Along strands and loops, the target MmcQ family protein, from Peptoniphilus, offers a patch rich in aromatic side chains, and a 67-residue minibinder covers it. Trp121, Trp138, Tyr127, Tyr149 and Tyr183 supply rings, Pro120 and Met143 add greasy surface, and the loop from His184 to Lys187 brings polar backbone and a positive charge.

Target sequence: MLYNSIFKDNIFNQSMALKYGFKKENNHYLLQKEIGIGGFLAKFEIWDKQFKVTILEKPDMIKYLPFEIYNASGEFVSKIRFEVDLLIDEIVDLCFDSISVRKELLRYVMAEFGTVPEKPWDNYDSYCTLKTNLSKKWYGVFMIIPGSYLGIKKNENVDVLNIKLEPDEVKKLIDNKQYFPAYHMNKKHWITILLNRNTDLNIIKELISKSFYLVEN

Starting binder sequence: MKSVSVDLSDFPGVSPKDKDLAMLLAAWLVSIPGDSLDKIDKEAIDQFDDDDIELYKKLKKELLKKR

Modelled complex:
């Protein structure tokens, strides 16, 4: 059964998944978990924005077909679905990074400047652009990129924001921990900001506002 | 035009970073009001990384050929 809607708001973190207990086989991440109802095993498979769950009946490891039926009812299948949902929630919490900081910043720029973010591609986990109202120039670019492009961790995707600032402020902010030399944007005038749970939203809101006014004017 | 599709199969040896730049460039080109292409090149130099300008020029040339 596919749970691909998880990727709407979450970025798969390979390093966290391996630490949690996933095993990598040919670009697939595999995990098996016992279900509290005896005699069943949940198999989790994650690859290329796919999230698949298969229930196997022990000892022959035969696929439990009632789980695959959307509207199947019964005491066993309902208990299995409930436990699978709890396991999925745990996997999402421990093996995925939320894009919640980006969402809060998008709310802020809509409320403060009336910015409607543009997604020039049907890839919601890659790019989102912010334009000023009058000049129609970019003042912000959200990206999901491998952390290795910033020199962080190989094979781990991160959420980032590029903004335009005065060159002296760009130099002052760069620490290679949260503030990095701009990725693809002009390094004199742009900075790349790592977005994660440790991000101080109030600081980033101030910086986005500086970028808006610098570009609009 | 609010969405852009770029086919990079015509560029041999394209790295993942080159795909990112190509997507950024395509979004940039459709976002600018249709003035002179010379003005667009000057703005691209101020907008994008100095190291990427040669790839920008190459990608712009290929995108304009398809028009």
């Amino acid at each position: 059964m596919l749970y691909n809607s998880i990727f709407k708001d979450n970025i798969f973190n390979q390093s966290m998944a391996l630490k949690y207990g996933f095993k990598k086989e040919n670009n697939h991440y595999l995990l098996q978990k016992e279900i509290g109802i005896g005699g069943f095993l949940a198999k989790f498979e994650i690859w290329d924005k796919q999230f698949k769950v298969t229930i196997l009946e022990k000892p022959d490891m035969i696929k439990y077909l009632p789980f695959e039926i959307y509207n199947a009812s019964g005491e066993f299948v309902s208990k299995i679905r409930f436990e699978v949902d709890l396991l999925i929630d745990e996997i999402v919490d421990l093996c995925f990074d939320s894009i919640s900081v980006r969402k809060e910043l998008l709310r802020y720029v809509m409320a403060e400047f009336g910015t409607v973010p543009e997604k020039p591609w049907d890839n919601y986990d890659s790019y989102c652009t912010l334009k000023t109202n009058l000049s129609k120039k970019w003042y912000g670019v959200f990206m999901i990129i491998p952390g290795s492009y910033l020199g962080i961790k190989k094979n781990e995707n991160v959420d980032v924001l590029n903004i335009k600032l005065e060159p002296d402020e760009v130099k002052k902010l760069i620490d290679n921990k949260q503030y990095f030399p701009a990725y693809h944007m002009n390094k004199k005038h742009w900075i790349t900001i790592l977005l994660n749970r440790n991000t101080d939203l109030n600081i980033i809101k101030e910086l986005i506002s500086k970028s808006f006014y610098l570009v609009e004017n | 035009m609010k969405s852009v599709s770029v086919d990079l199969s015509d560029f041999p040896g394209v790295s993942p970073k080159d795909k990112d730049l190509a997507m950024l460039l395509a979004a940039w080109l459709v976002s600018i009001p249709g003035d002179s292409l010379d003005k667009i090149d000057k703005e691209a130099i101020d907008q994008f990384d100095d190291d990427d300008i040669e790839l920008y020029k190459k990608l712009k040339k290929e995108l304009l050929k398809k028009r």

In the starting model, the binder's first helix lays Leu24, Ala27 and Trp28 against this patch, while Asp20 hydrogen-bonds target Tyr127 and Tyr183. Further along, binder Gln47 and Phe48 pack on target Met185, and Asp49 pairs with Lys187. All structures here are computed, and every effect comes from comparing a prediction model's interface scores, not from a measurement.

Q: We would like to know, if possible, whether the L21M/M23A variant should be considered a downgrade from the starting design in predicted binding.

A: No, a predicted upgrade, so both mutations carry forward. Both residues sit on the first helix. Met21 still packs on target His184, as Leu21 did. Ala23 keeps Trp121 and adds Pro120, perhaps because a smaller side chain lets the surfaces sit closer. The two mutations arrive together, so neither can be credited alone.

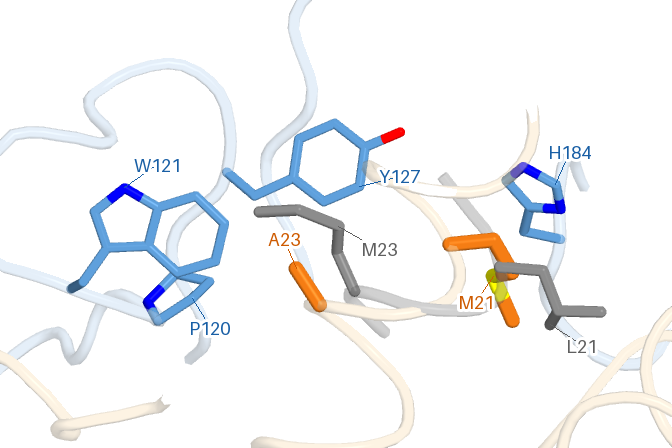
Close-up of L21M/M23A near target Pro120, Trp121, Tyr127 and His184, with old side chains gray, new ones orange and the target's residues blue. Each close-up shows one of several predicted models, with close polar atoms joined by dashes; the text follows the consensus of the predictions, so the two can differ.

Q: Determine whether the D49E variant is predicted to retain, exceed, or fall short of the binding of the current lead.

A: It falls far short of it, by prediction, and the lead stands. In the lead, loop residue Asp49 pairs backbone to backbone with target His184 and forms a salt bridge with Lys187. Glu49 keeps the negative charge, yet the model no longer places the binder with confidence. The longer side chain probably suits this tight spot poorly.

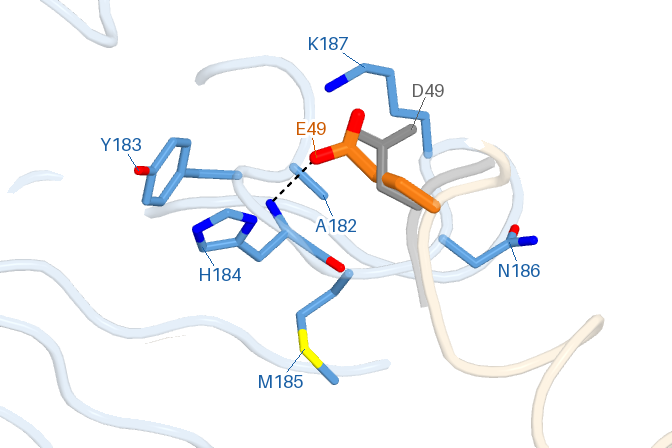
Close-up of D49E with target Ala182, Tyr183, His184, Met185, Asn186 and Lys187.

Q: Is the predicted binding of the binder to the target lower or higher after D20E/E43M/F48L/D52P?

A: Much lower, so all four mutations are dropped. Before them, Asp20 hydrogen-bonds target Tyr124, Phe48 packs on Trp138 and Met185, and Asp52 hydrogen-bonds His184; Glu43 has no steady contact. Afterwards the binder has no dependable placement. Proline cannot supply Asp52's side-chain hydrogen bond, which may contribute, but the four changes cannot be separated.

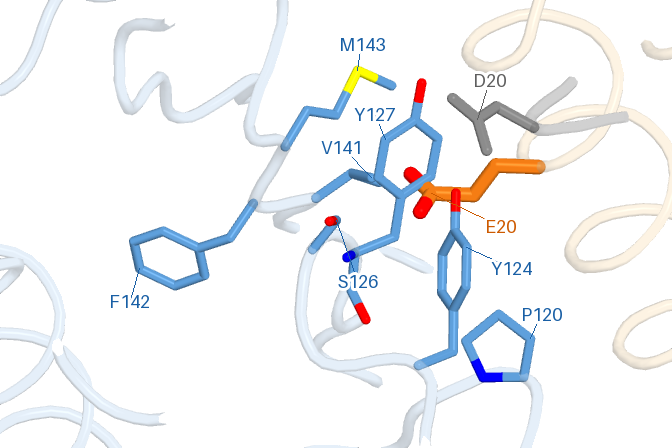
Close-up of D20E, the variant laid onto the earlier design's pose, with target Pro120, Tyr124, Ser126, Tyr127, Val141, Phe142 and Met143.

Q: We would like to know, if possible, whether the L25V variant should be considered a downgrade from the current lead in predicted binding.

A: No, a predicted upgrade, and Val25 is kept. This first-helix residue has no steady target contact before or after, so its own contacts do not explain the gain. Elsewhere, Asp20 now hydrogen-bonds target Tyr127 and Tyr183, while Met1 lets go of Pro117, Lys119 and Cys128. A slight resettling of the helix is one possible reading.

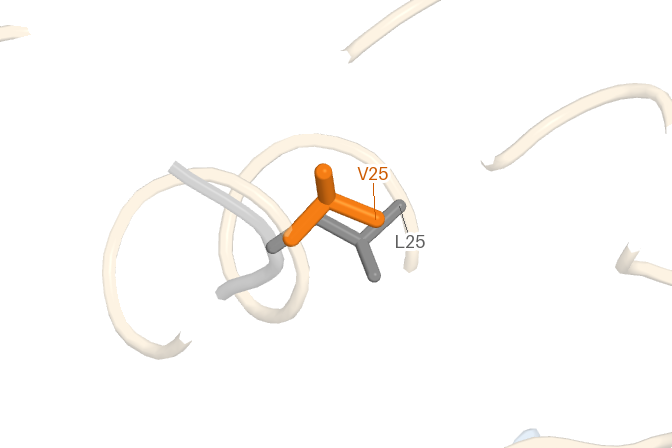
Close-up of L25V, where no target residue is close enough to be drawn.

Q: Determine whether the M1S/A22V/Q47L variant is predicted to retain, exceed, or fall short of the binding of the current lead.

A: It exceeds it, by prediction, and all three mutations join the lead. Positions 1 and 22 have no steady target contact in either version. On the second helix, Gln47 packs on target Met185; Leu47 packs there and on Trp138 and Trp190, keeping its backbone pairing with Asn186. A greasy side chain plausibly suits these neighbors better. Val4 also gains Trp121 and backbone pairing with Asp122, so the credit remains shared.

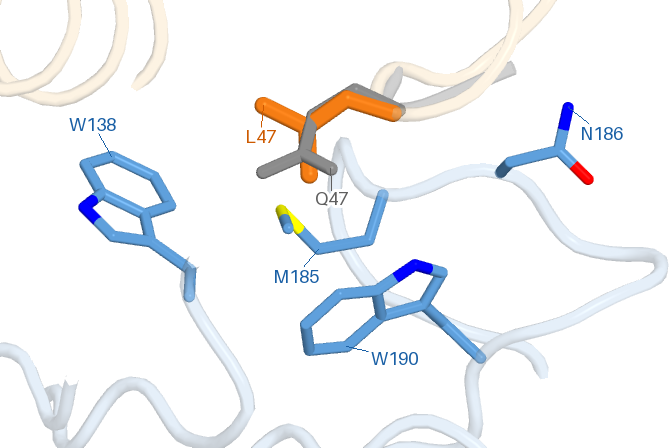
Close-up of Q47L with target Trp138, Met185, Asn186 and Trp190.

Q: Is the predicted binding of the binder to the target lower or higher after L24Q/D52N?

A: Much lower, and the lead is unchanged. Leu24, on the first helix, packs on target Trp138, Met143 and His184, while Asp52, on the third, hydrogen-bonds His184. With both replaced, no trustworthy interface is modelled. Polar Gln24 is probably a poor match for that largely greasy pocket, though this pair alone cannot tell which mutation does the harm.

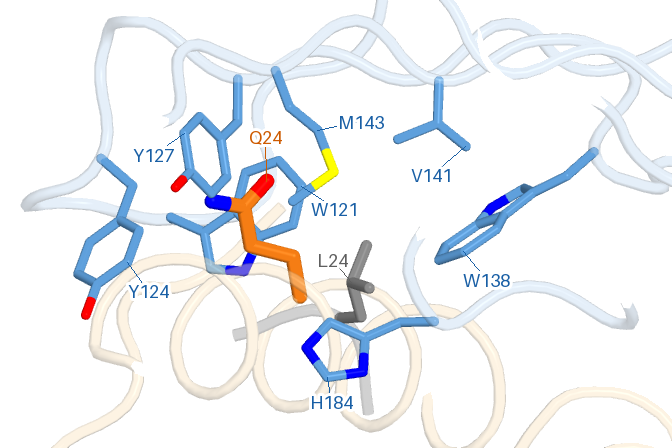
Close-up of L24Q, the variant laid onto the earlier design's pose, with target Trp121, Tyr124, Tyr127, Trp138, Val141, Met143 and His184.

Q: We would like to know, if possible, whether the L8A variant should be considered a downgrade from the current lead in predicted binding.

A: No, essentially a lateral move in the predictions, and Leu8 stays. This loop residue packs on target Tyr124, and Ala8 reaches nothing steadily. Val4 also loses Trp121 and Ser5 loses Asp122, while Ser31 picks up Lys131. The contact with Tyr124 seems to add little here.

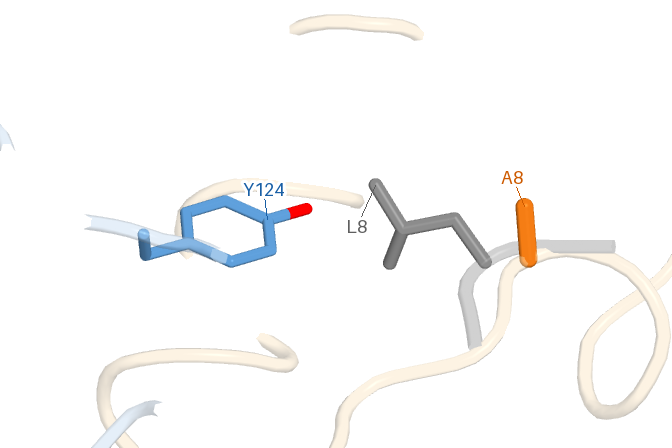
Close-up of L8A with target Tyr124.

Q: Determine whether the L24K variant is predicted to retain, exceed, or fall short of the binding of the current lead.

A: It falls far short of it, by prediction, and Leu24 remains. The leucine's packing on target Trp138, Met143 and His184 gives way to a model without a reliable pose. Here the mutation stands alone, so the loss belongs to position 24. The likely reason is that a charged lysine is costly to bury among greasy and aromatic side chains.

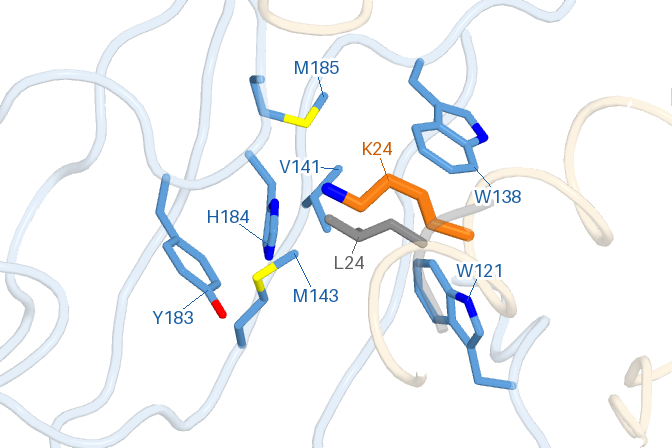
Close-up of L24K with target Trp121, Trp138, Val141, Met143, Tyr183, His184 and Met185.

Q: Is the predicted binding of the binder to the target lower or higher after V4I/D20K/F48L?

A: Much lower, so none of the three is kept. Loop residue Val4 pairs through its backbone with target Pro120 and Asp122; Ile4 only grazes Pro120. Asp20 hydrogen-bonds Tyr127 and Tyr183, whereas Lys20 packs on Trp121 instead. Phe48 packs on Met185, and Leu48 keeps only a backbone hydrogen bond to Asn186. Lys17 also loses Tyr149 and His184. The lost hydrogen bonds and packing probably add up, with no single culprit identifiable.

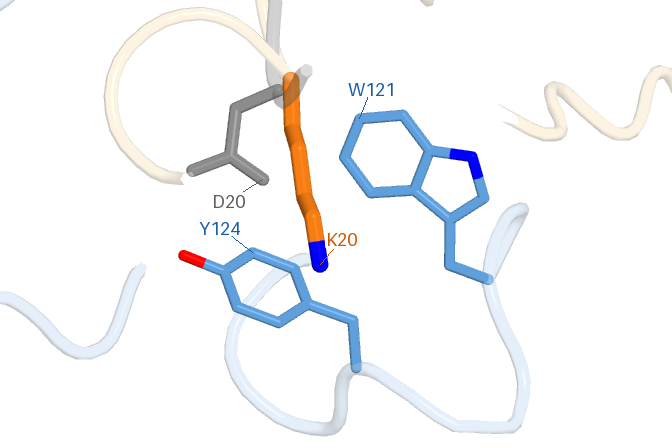
Close-up of D20K, the old binder laid onto the new pose, with target Trp121 and Tyr124.

Q: We would like to know, if possible, whether the K2E/K17H/D20F/M21K variant should be considered a downgrade from the current lead in predicted binding.

A: Yes, a severe predicted downgrade, and the lead holds. Lys2 merely grazes target Pro120, but the other three sit on the first helix and work harder: Lys17 packs on Tyr149 and its backbone hydrogen-bonds His184, Asp20 hydrogen-bonds Tyr127 and Tyr183, and Met21 packs on His184. The new model gives no settled interface. Phe20 cannot replace Asp20's side-chain hydrogen bonds, a likely part of a loss that four mutations share.

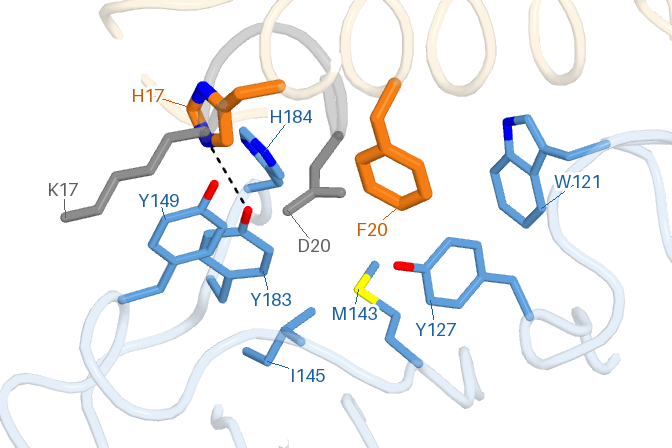
Close-up of K17H and D20F with target Trp121, Tyr127, Met143, Ile145, Tyr149, Tyr183 and His184.

Q: Determine whether the K17M/M21F/A27Q variant is predicted to retain, exceed, or fall short of the binding of the current lead.

A: It falls short of it, by prediction, and is set aside. Met17 and Phe21 keep the contacts of the residues they replace, with target Tyr149 and His184. Gln27 holds Pro120 and Trp138 but loses Trp121, which small Ala27 also touches. Val4 loses Trp121 and its backbone pairing with Pro120 too. A bulkier, polar side chain at 27 may be the problem, though the trio leaves that open.

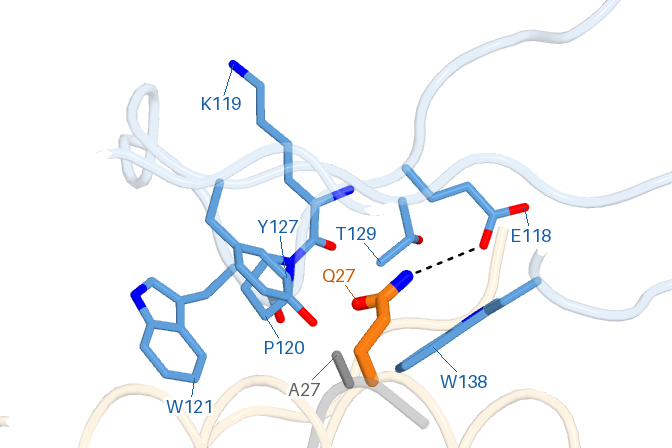
Close-up of A27Q with target Glu118, Lys119, Pro120, Trp121, Tyr127, Thr129 and Trp138.

Q: Is the predicted binding of the binder to the target lower or higher after K2V/A27F/D46H/D49W?

A: Much lower, and the lead keeps its residues. Lys2 and Asp46 have only light contacts, but Ala27 packs on target Pro120, Trp121 and Trp138, and Asp49 holds His184 and Lys187. The variant's placement cannot be trusted. Trp49 has no charge with which to answer Lys187, a plausible factor among four.

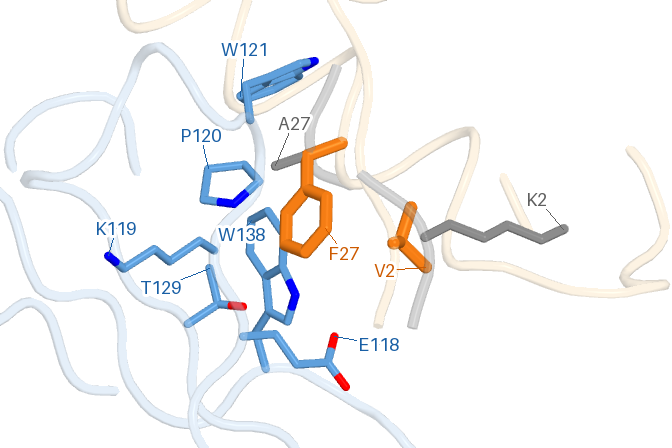
Close-up of K2V and A27F with target Glu118, Lys119, Pro120, Trp121, Thr129 and Trp138.

Q: We would like to know, if possible, whether the S3N/L8F/D20G/D50L variant should be considered a downgrade from the current lead in predicted binding.

A: Yes, a predicted downgrade, and nothing carries over. Asn3 keeps the hydrogen bond to target Asp122 and adds Pro120, Phe8 still packs on Tyr124, and position 50 only brushes Asn186 either way. Gly20, however, has no side chain to hydrogen-bond Tyr127 and Tyr183. That is the clearest visible loss, but the mutations are not tested separately.

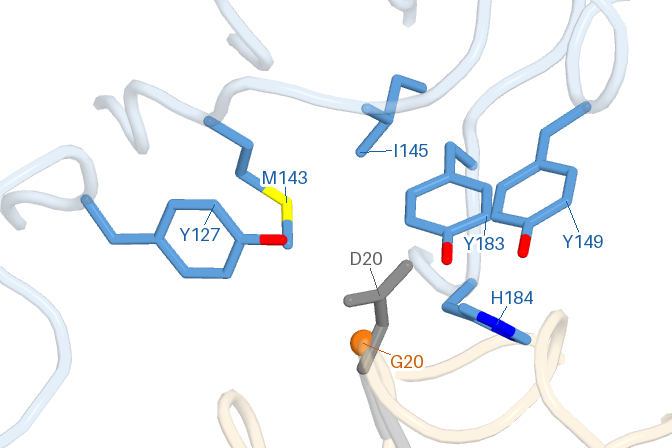
Close-up of D20G with target Tyr127, Met143, Ile145, Tyr149, Tyr183 and His184.

Q: Determine whether the D49L variant is predicted to retain, exceed, or fall short of the binding of the current lead.

A: It falls far short of it, by prediction, so Asp49 stays. The aspartate's backbone pairing with target His184 and salt bridge with Lys187 are replaced by no convincing pose at all. Leucine carries no charge to pair with the lysine, which probably explains much of the loss.

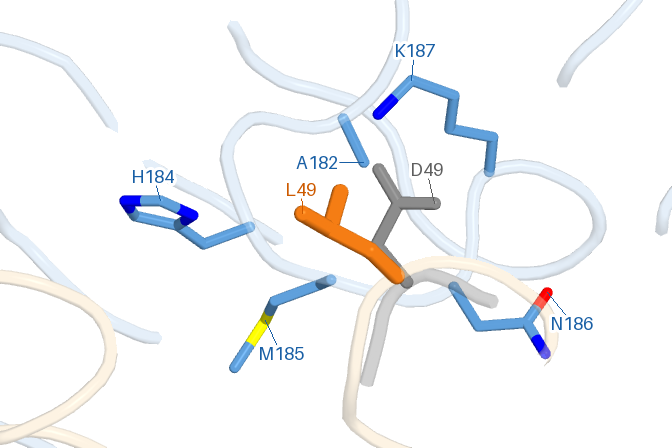
Close-up of D49L with target Ala182, His184, Met185, Asn186 and Lys187.

Q: Is the predicted binding of the binder to the target lower or higher after L8M/D46E?

A: Neither; it is essentially the same, and the lead is not replaced. Met8 packs on target Tyr124 just as Leu8 does, a swap of one greasy side chain for another. Glu46 still grazes Asn186 but no longer Trp190. Val4's packing on Trp121 and Ile45's backbone hydrogen bond to Asn186 also disappear, apparently at little cost.

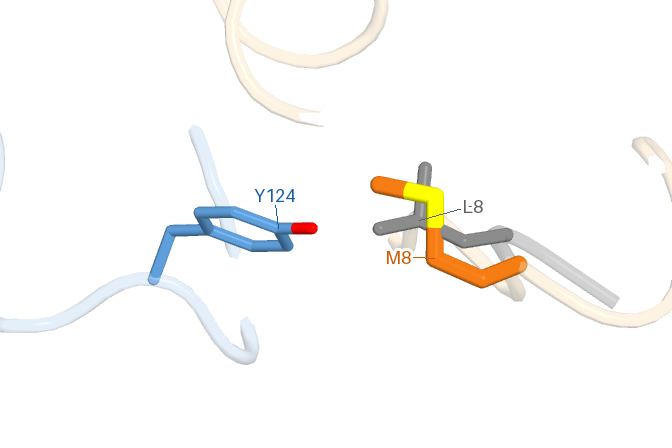
Close-up of L8M with target Tyr124.

Q: We would like to know, if possible, whether the K2Q variant should be considered a downgrade from the current lead in predicted binding.

A: No, essentially a lateral move by prediction, and Lys2 is retained. Near the start of the chain, both Lys2 and Gln2 only skim target Pro120, so losing the charge probably matters little. A few neighboring contacts fade, including Val4's backbone pairing with Asp122.

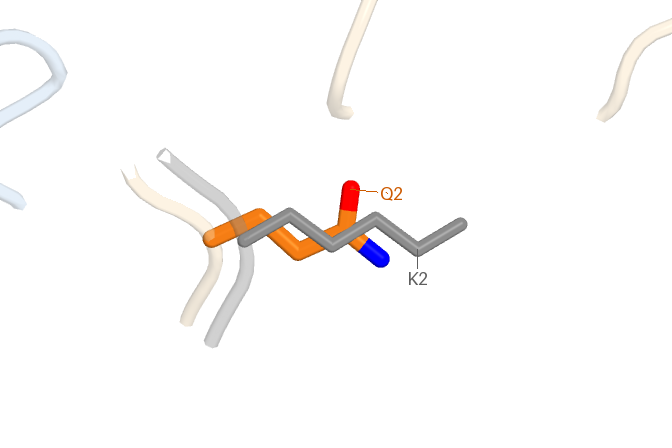
Close-up of K2Q, where no target residue is close enough to be drawn.

Q: Determine whether the F48I variant is predicted to retain, exceed, or fall short of the binding of the current lead.

A: It falls far short of it, by prediction, and Phe48 stays. This loop residue packs on target Met185; Ile48 only skims His184, Met185 and Asn186. Lys17, on the first helix, also loses Tyr149 and His184. As the sole mutation, F48I ties the loss to this position, probably because isoleucine lacks the broad aromatic ring.

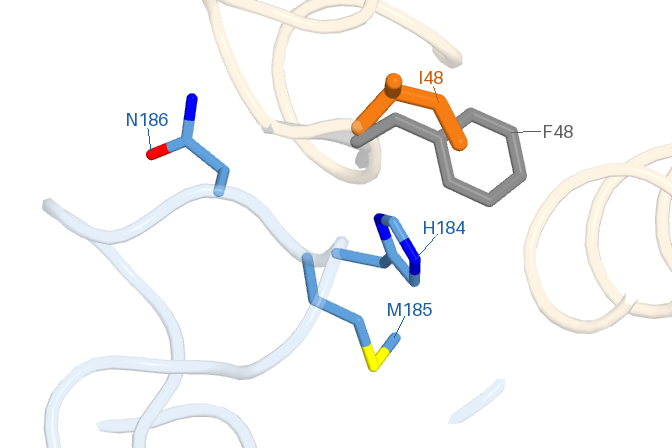
Close-up of F48I with target His184, Met185 and Asn186.

Q: Is the predicted binding of the binder to the target lower or higher after I32N/D35K/D51E/L59V?

A: Higher, so all four mutations enter the lead. Ile32 and Asp35, in the loop after the first helix, start without steady contacts. Asn32 now grazes target Lys136, and Lys35's side chain hydrogen-bonds that residue's backbone. Positions 51 and 59 touch nothing steadily before or after. The new polar contact may help, but the gain belongs to the group.

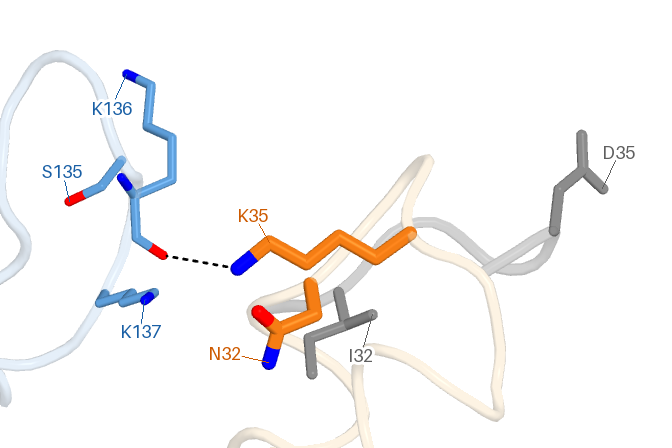
Close-up of I32N and D35K, the old binder laid onto the new pose, with target Ser135, Lys136 and Lys137.

This last variant is the overall best, predicted to bind far better than the starting design.

Final binder sequence: SKSVSVDLSDFPGVSPKDKDMVALVAAWLVSNPGKSLDKIDKEAIDLFDDEDIELYKKVKKELLKKR

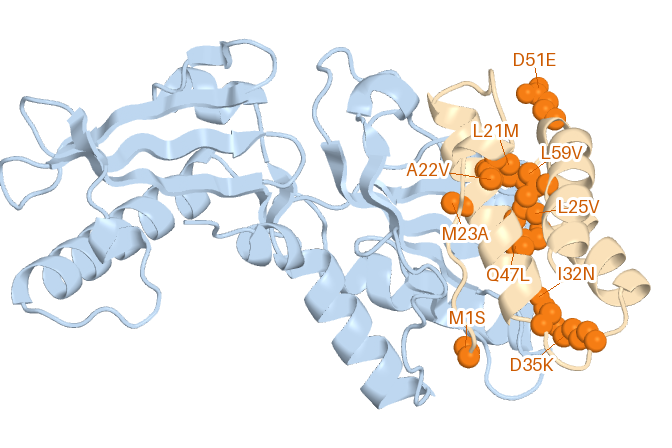
The whole final complex, with the target pale blue, the binder pale orange and the side chains that differ from the start shown as orange spheres.

What does this target want from a binder? The predictions favor a greasy first-helix face with acidic residues at its edges. Position 24 wants leucine against target Met143 and His184; lysine alone there is predicted to be ruinous. Position 48 wants phenylalanine by Met185, since isoleucine alone fails badly. Position 49 wants aspartate specifically, for His184 and Lys187: glutamate and leucine each fail on their own.

Other lessons are less certain. Asp20, facing Tyr127 and Tyr183, and Asp52, facing His184, look worth keeping, but their replacements are tried only alongside other mutations. So are those of Ala27, where a small side chain seems to suit Pro120, Trp121 and Trp138. Leu47 and Lys35 arrive in improved groups, favoring a greasy residue near Trp138, Met185 and Trp190 and a hydrogen-bonding one near Lys136. Positions 2 and 8 appear tolerant, as K2Q and L8A change little. The main things to avoid are polar or charged groups at 24, loss of the ring at 48, and any substitution tried so far at 49.